Client: A tryptophan sits in a strand-side loop of this site, next to a tyrosine, with a second tryptophan in a helix. The target is a DUF6948 domain-containing protein from Pseudomonadota, possibly just one domain of it, and the binder is a 69-residue minibinder.

Target: MDANQLAQVIVALTGAQNAQPGVAGSMIGKYAIIRSRNEGINAGEIAAADETGVVLKNARRIWYHRPADKSESWYEGVANHGLSDDSKVSGAVSQKAIIEGYSVTICTDVARQSIEAAVAHAQS

Starting binder: PPPIEPEDLLDYTPEDLLQYALVFGGRRAAAIAIAALRRLGELQRAQGADDRYQRRVDRAIRKLQRRFQ

Consultant: Those are the target's Trp63, Tyr64 and Trp74. The binder meets them with its opening loop and first helix, while its later residues reach the target's Arg37 and Asn38. All structures and binding effects here are computed estimates, still to be confirmed by experiment.

Client: In what direction, if any, would Q19E with F24R move binding?

Consultant: Sharply downward, by prediction. The binder's Gln19 hydrogen-bonds to the target's Arg61 and rests on Trp63, while its Phe24 lies against Tyr64 and Lys88. The candidate has no reliable placement. Arginine near Lys88 could be repelled, but either mutation may be responsible.

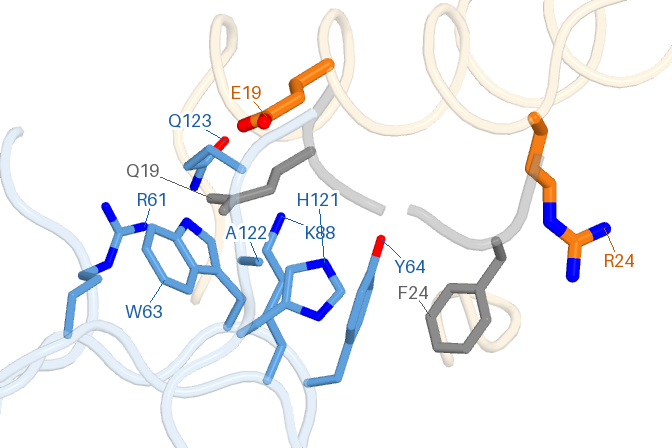
Q19E and F24R near the target's Arg61, Trp63, Tyr64 and Lys88, with old side chains gray, new ones orange and target residues blue. Each close-up shows one of several predicted models, with close polar atoms joined by dashes; the text follows the consensus of the predictions, so the two can differ.

Client: Could D8H, L10E and D11S weaken the interaction?

Consultant: Yes, they likely weaken it. His8 adds contact with the target's Pro67, and Glu10, like the leucine, only grazes Arg35. Ser11 gives up the aspartate's salt bridge to Arg35 and its contact with Tyr75, which may be the main cost.

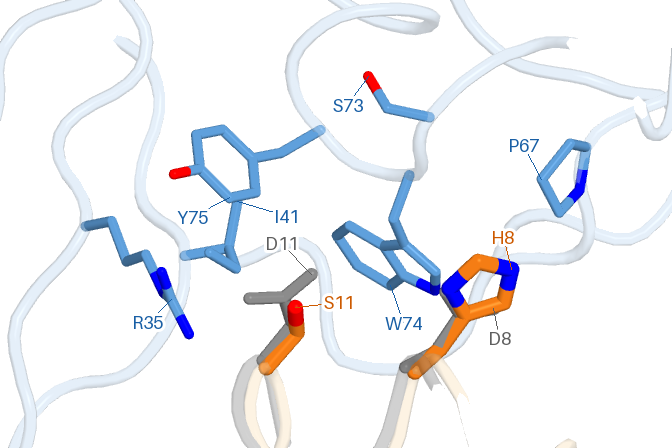
D11S and D8H with the target's Arg35, Ile41, Pro67, Trp74 and Tyr75.

Client: Can you tell me whether T13I damages the interface?

Consultant: Yes, predicted binding suffers badly. Thr13 sits against the target's Glu39, and with isoleucine the complex becomes uncertain. Threonine just before a helix often caps it, so the hydroxyl may help shape the binder, though that is an inference.

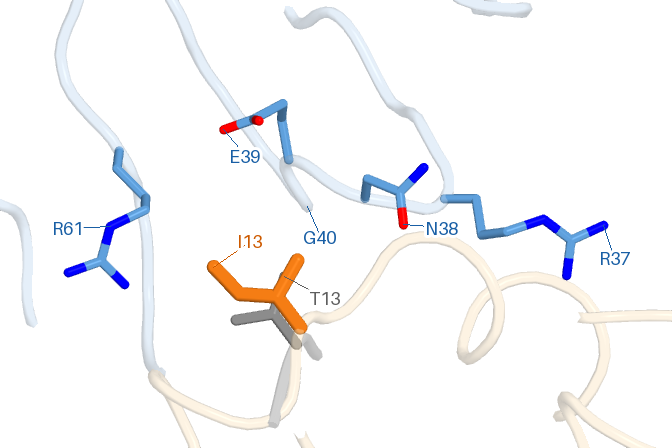
T13I overlaid on the earlier design's pose, near the target's Asn38, Glu39 and Arg61.

Client: Which way would Y12R with Q47R move binding?

Consultant: Far downward, in the model. Tyr12 lies against the target's Tyr64 and Trp74, and Gln47 makes a backbone hydrogen bond to Arg37. No dependable arrangement emerges afterward. Losing a ring among aromatics and adding positive charge near Arg37 are both plausible causes.

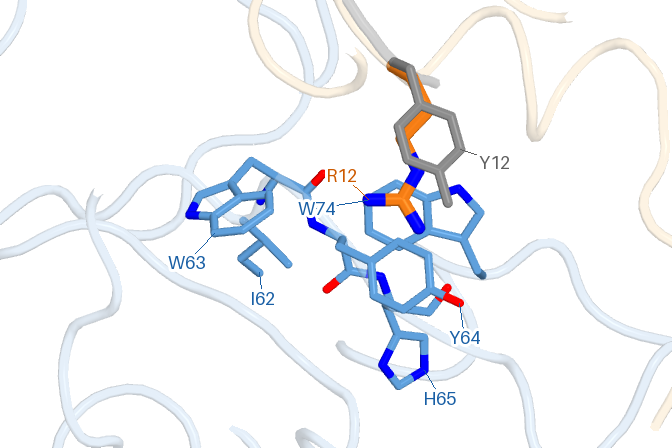
Y12R overlaid on the earlier design's pose, among the target's Trp63, Tyr64, His65 and Trp74.

Client: Could P2M with D8I weaken the interaction?

Consultant: Yes, it likely weakens it greatly. Pro2 touches the target's Tyr64 and Asp8 touches Trp74, but the candidate cannot be positioned with confidence. Losing proline may loosen the loop, though the two effects cannot be separated.

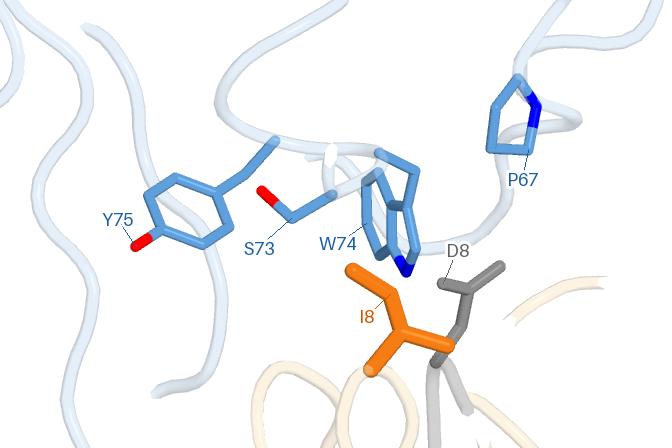
D8I overlaid on the earlier design's pose, beside the target's Pro67 and Trp74.

Client: Would L10D, D11Y and V23Y damage the interface?

Consultant: No, they likely benefit binding, and this becomes the best design so far. Asp10 takes over the salt bridge to the target's Arg35 and adds a backbone hydrogen bond. Tyr11 lies against Arg35, Ile41, Trp74 and Tyr75. Tyr23 keeps valine's contact with Trp63 and extends to Lys88 and His121.

The binder's Tyr12 also gains contact with Trp63 and hydrogen bonds to Trp74 and the His65 backbone. Shifting the acid seems to free position 11 for a ring without sacrificing the charge pair, but the credit belongs to the set.

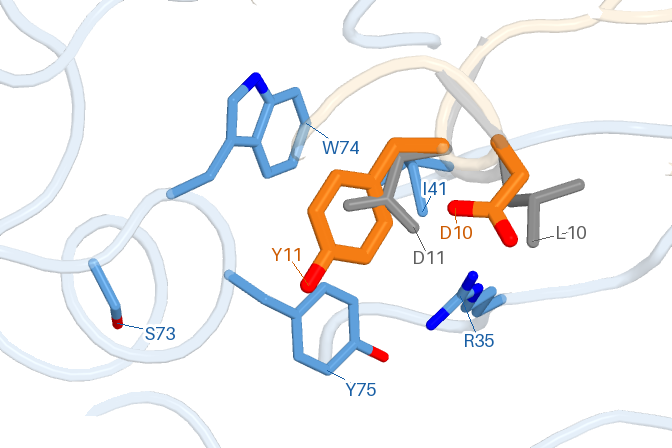
D11Y and L10D with the target's Arg35, Ile41, Trp74 and Tyr75.

Client: In what direction would Q19L move binding from there?

Consultant: Upward, by prediction, so it joins the best design so far. Leucine gives up glutamine's hydrogen bond to the target's Arg61, stays on Trp63 and reaches Ala122, while the binder's Leu22 leaves Gln123. This lone mutation suggests that nonpolar packing is worth more here than the hydrogen bond.

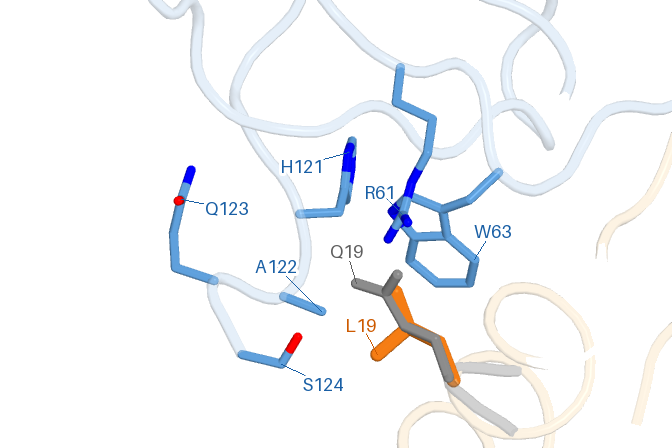
Q19L beside the target's Arg61, Trp63 and Ala122.

Client: Could D8H with A35S weaken the interaction?

Consultant: Unlikely; it should strengthen it, and both carry into the best design so far. His8 touches the target's Pro67 as well as Trp74, although Tyr12 loses its hydrogen bond to Trp74. The binder's residue 35 makes no lasting contact as alanine or serine. Histidine is therefore the likelier contributor, and its earlier setback may reflect the accompanying mutations.

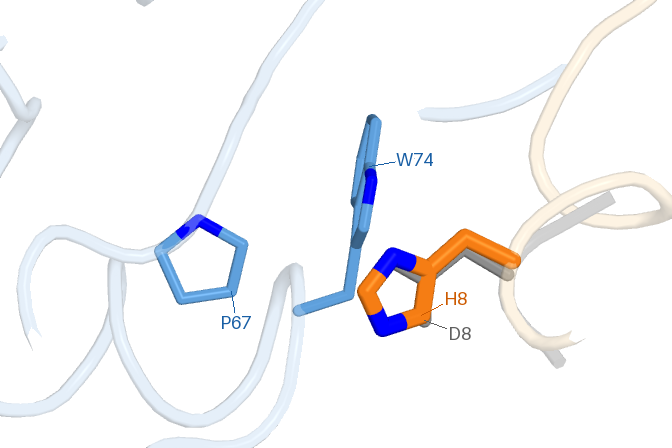
D8H beside the target's Pro67 and Trp74.

Client: Can you tell me whether Y12F, L19Q and Y23V damage the interface?

Consultant: Yes, binding likely suffers greatly. Phe12 keeps only the target's Tyr64, losing both tryptophans and the His65 backbone bond that tyrosine's hydroxyl presumably makes. Gln19 hydrogen-bonds to Arg61 and the His121 backbone but leaves Ala122, and Val23 falls short of Lys88 and His121. Asp10 also loses its backbone bond to Arg35. The new polar contacts apparently cannot compensate.

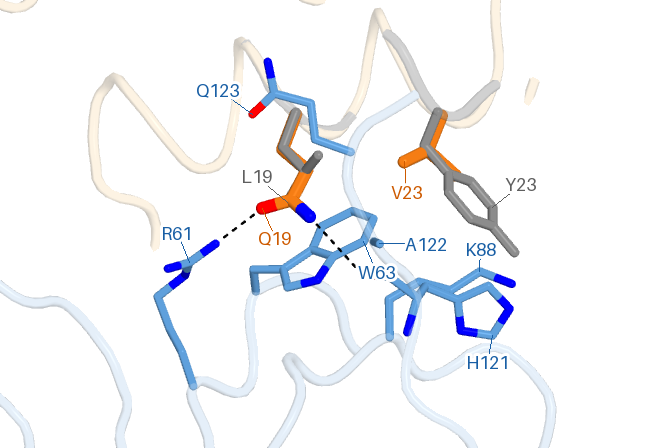
L19Q and Y23V near the target's Arg61, Trp63, Lys88, His121 and Ala122.

Client: Which way would E5L with D16N move binding?

Consultant: Steeply downward, as computed. In the best design so far, Glu5 forms a salt bridge with the target's Arg66, and Asp16 forms one with Arg61 while touching Trp63. With both charges removed, the binder finds no convincing position, which suggests that at least one matters.

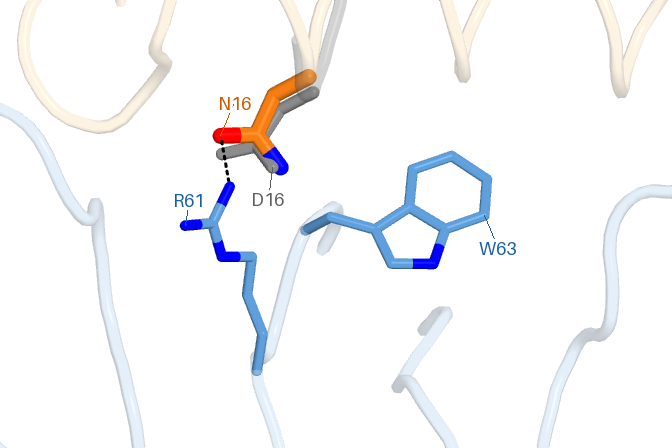
D16N beside the target's Arg61 and Trp63.

Client: Could Y11S, L19Q and Q65R weaken the interaction?

Consultant: Yes, they likely weaken it severely. Ser11 keeps the target's Ile41 and Trp74 but loses Arg35 and Tyr75. Gln19 exchanges Ala122 for Gln123 and a hydrogen bond to Arg61. The binder's residue 65 has no persistent contact either way, so the lost packing at 11 and 19 is the probable cause.

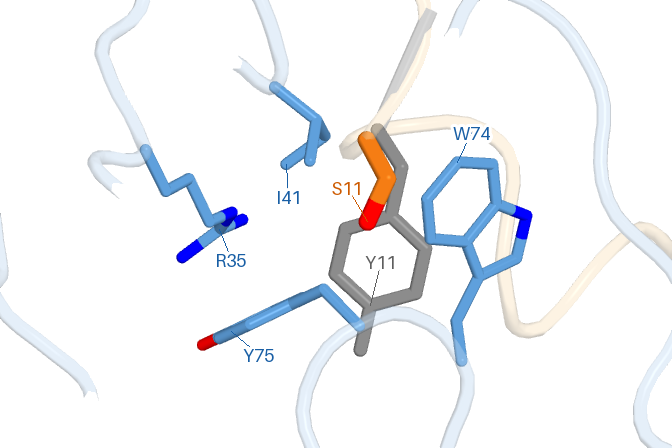
Y11S with the target's Arg35, Ile41, Trp74 and Tyr75.

Client: Would D16E, L19F and F24W damage the interface?

Consultant: Yes, predicted binding suffers heavily, and the binder's placement is unresolved. Asp16 and Leu19 share the target's Trp63, and Phe24 rests on Lys88. Every replacement is larger, so crowding along the first helix is possible, but no single mutation can be blamed.

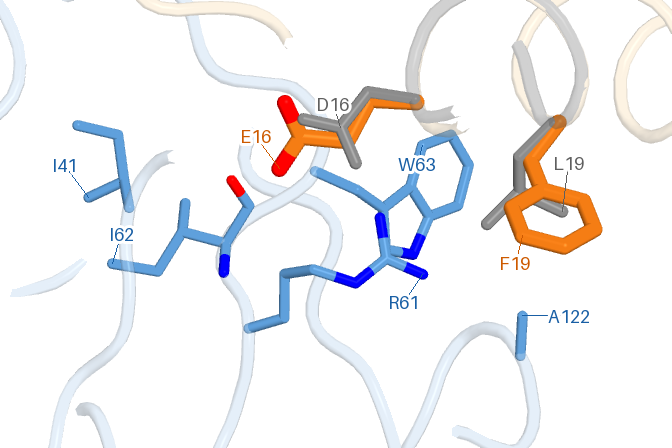
L19F and D16E overlaid on the earlier design's pose, near the target's Arg61, Trp63 and Ala122.

Client: In what direction would P2I, T13N and D16Y move binding?

Consultant: Far downward, by prediction, with no trustworthy complex to inspect. The mutations alter Pro2 at the target's Tyr64, Thr13 at Glu39 and Asp16 at Arg61. Tyrosine cannot supply aspartate's salt bridge, which is one possible explanation.

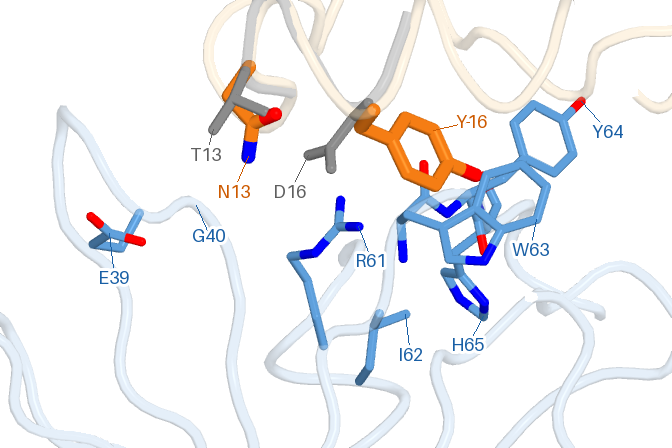
D16Y and T13N overlaid on the earlier design's pose, near the target's Glu39, Arg61 and Trp63.

Client: Could Y53M weaken the interaction?

Consultant: Unlikely; it should stay similar, and the mutation is not carried forward. Methionine keeps tyrosine's contact with the target's Arg37 and adds Asn38, while Asp10 loses its backbone bond to Arg35. A ring seems optional at this spot on the third helix.

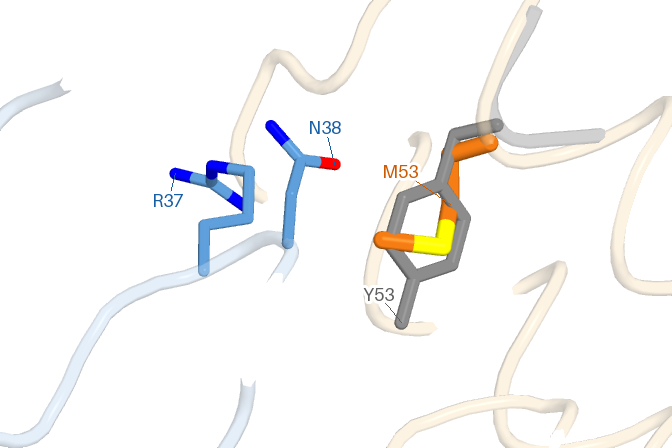
Y53M beside the target's Arg37 and Asn38.

Client: Can you tell me whether E5M with D16E damages the interface?

Consultant: Yes, binding likely suffers greatly. Met5 loses the salt bridge to the target's Arg66 and only brushes Lys70. Glu16 keeps Arg61 and Trp63, yet the binder's Tyr12 slips off Trp63 and its Leu19 off Ala122. Either the missing charge or the longer acid could be at fault.

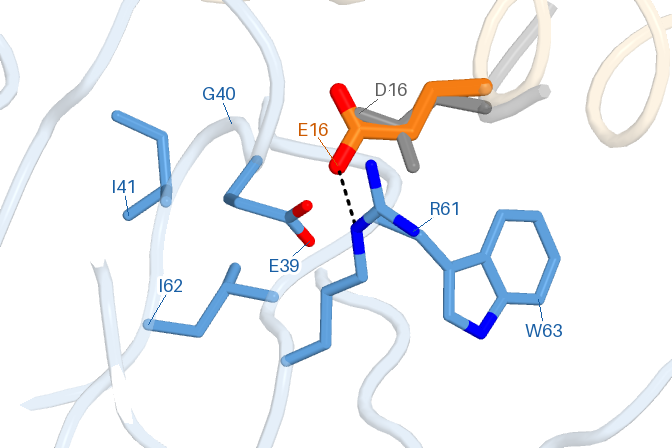
D16E near the target's Arg61 and Trp63.

Client: Which way would Y11L move binding?

Consultant: Downward, in the model. Leucine retains the target's Arg35, Ile41 and Trp74 but misses Tyr75. The binder's Tyr12 loses Trp74, Leu19 moves from Ala122 to Gln123, and Leu22 touches Gln123 too. This isolated mutation favors tyrosine, perhaps because its longer, flat side chain spans the patch and steadies its neighbors.

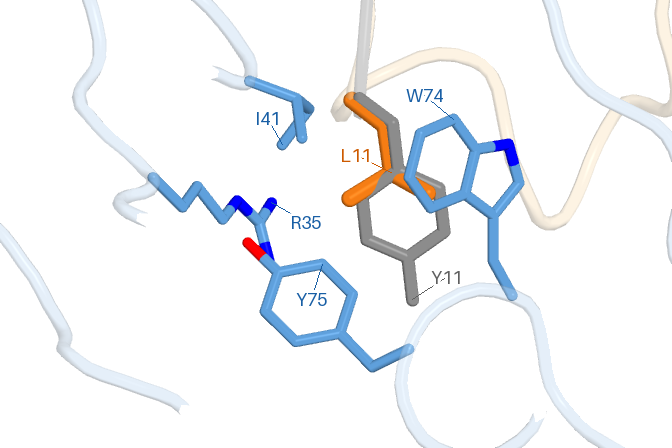
Y11L with the target's Arg35, Ile41, Trp74 and Tyr75.

Client: Could P3A with I4Y weaken the interaction?

Consultant: Yes, it likely weakens it greatly. Pro3 touches the target's Arg66 and makes a backbone hydrogen bond to Tyr64; Ala3 bonds to Arg66 instead. Tyr4 settles on Tyr64, which isoleucine hardly reaches, and Leu22 gains Gln123. However, His8 leaves Pro67, Leu19 leaves Ala122 and Phe24 leaves Lys88, suggesting that the altered loop shifts the whole binder.

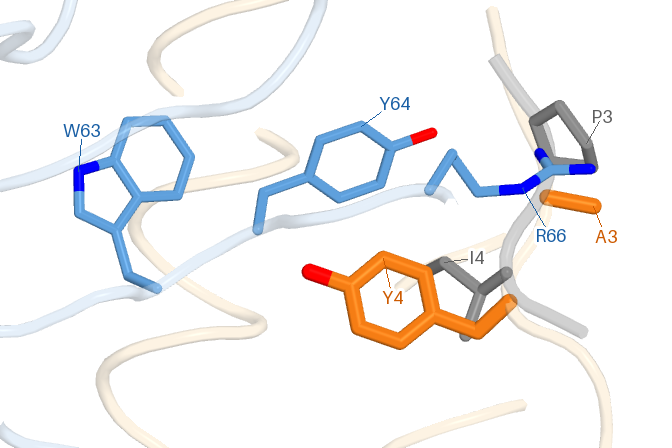
P3A and I4Y beside the target's Trp63, Tyr64 and Arg66.

Client: Would H8I, Y11S and T13I damage the interface?

Consultant: Yes, binding likely suffers. Ile8 keeps the target's Pro67 and Trp74. Ser11 hydrogen-bonds to Trp74 but loses Arg35 and Tyr75, while Ile13 adds Asn38 and Arg61 to Glu39. Glu5 gains Pro67 and a salt bridge to Lys70, Tyr12 leaves Trp74, and Leu19 trades Ala122 for Gln123.

Extra contacts evidently need not mean a better fit. The contacts do not explain why Ile13 allows a defined complex here when T13I alone does not.

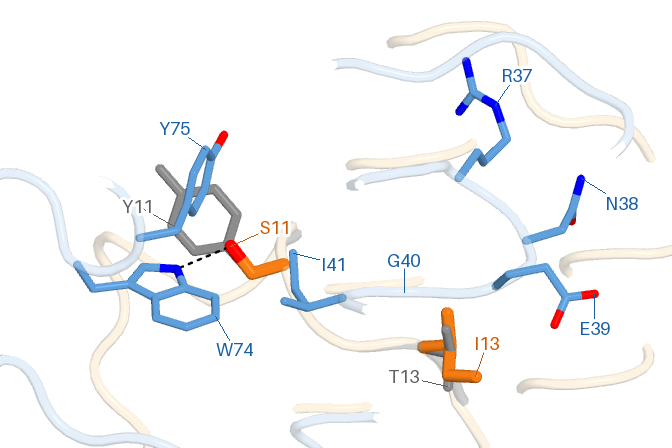
Y11S and T13I near the target's Asn38, Glu39, Ile41, Trp74 and Tyr75.

Client: Which design is best overall?

Consultant: The one carrying D8H, L10D, D11Y, Q19L, V23Y and A35S. It is predicted to bind far better than the start, with a confidently modelled interface.

Final binder: PPPIEPEHLDYYTPEDLLLYALYFGGRRAAAIAISALRRLGELQRAQGADDRYQRRVDRAIRKLQRRFQ

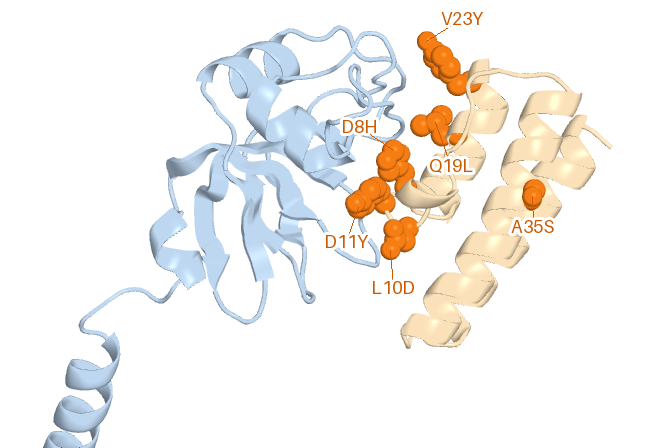
The whole final complex, with the target pale blue, the binder pale orange and side chains that differ from the start as orange spheres.

Client: What does this target want from a binder?

Consultant: The predictions favor rings and nonpolar packing around its tryptophans. On the binder, that means Tyr11 spanning the target's Ile41, Trp74 and Tyr75, Tyr12 between Trp63 and Trp74, and Leu19 on Trp63 and Ala122. Tyr23 reaching Lys88 and His121, and His8 against Pro67, also appear helpful, though neither is tested alone.

They also favor acids facing the target's arginines: Asp10 at Arg35, Glu5 at Arg66 and Asp16 at Arg61. Binder position 53 accepts either tyrosine or methionine.

They disfavor serine or leucine at binder position 11, glutamine at 19 and isoleucine in place of Thr13. Replacing Pro2, Pro3, Glu5, Tyr12, Asp16 or Phe24 also looks risky, although that evidence comes only from combined mutations.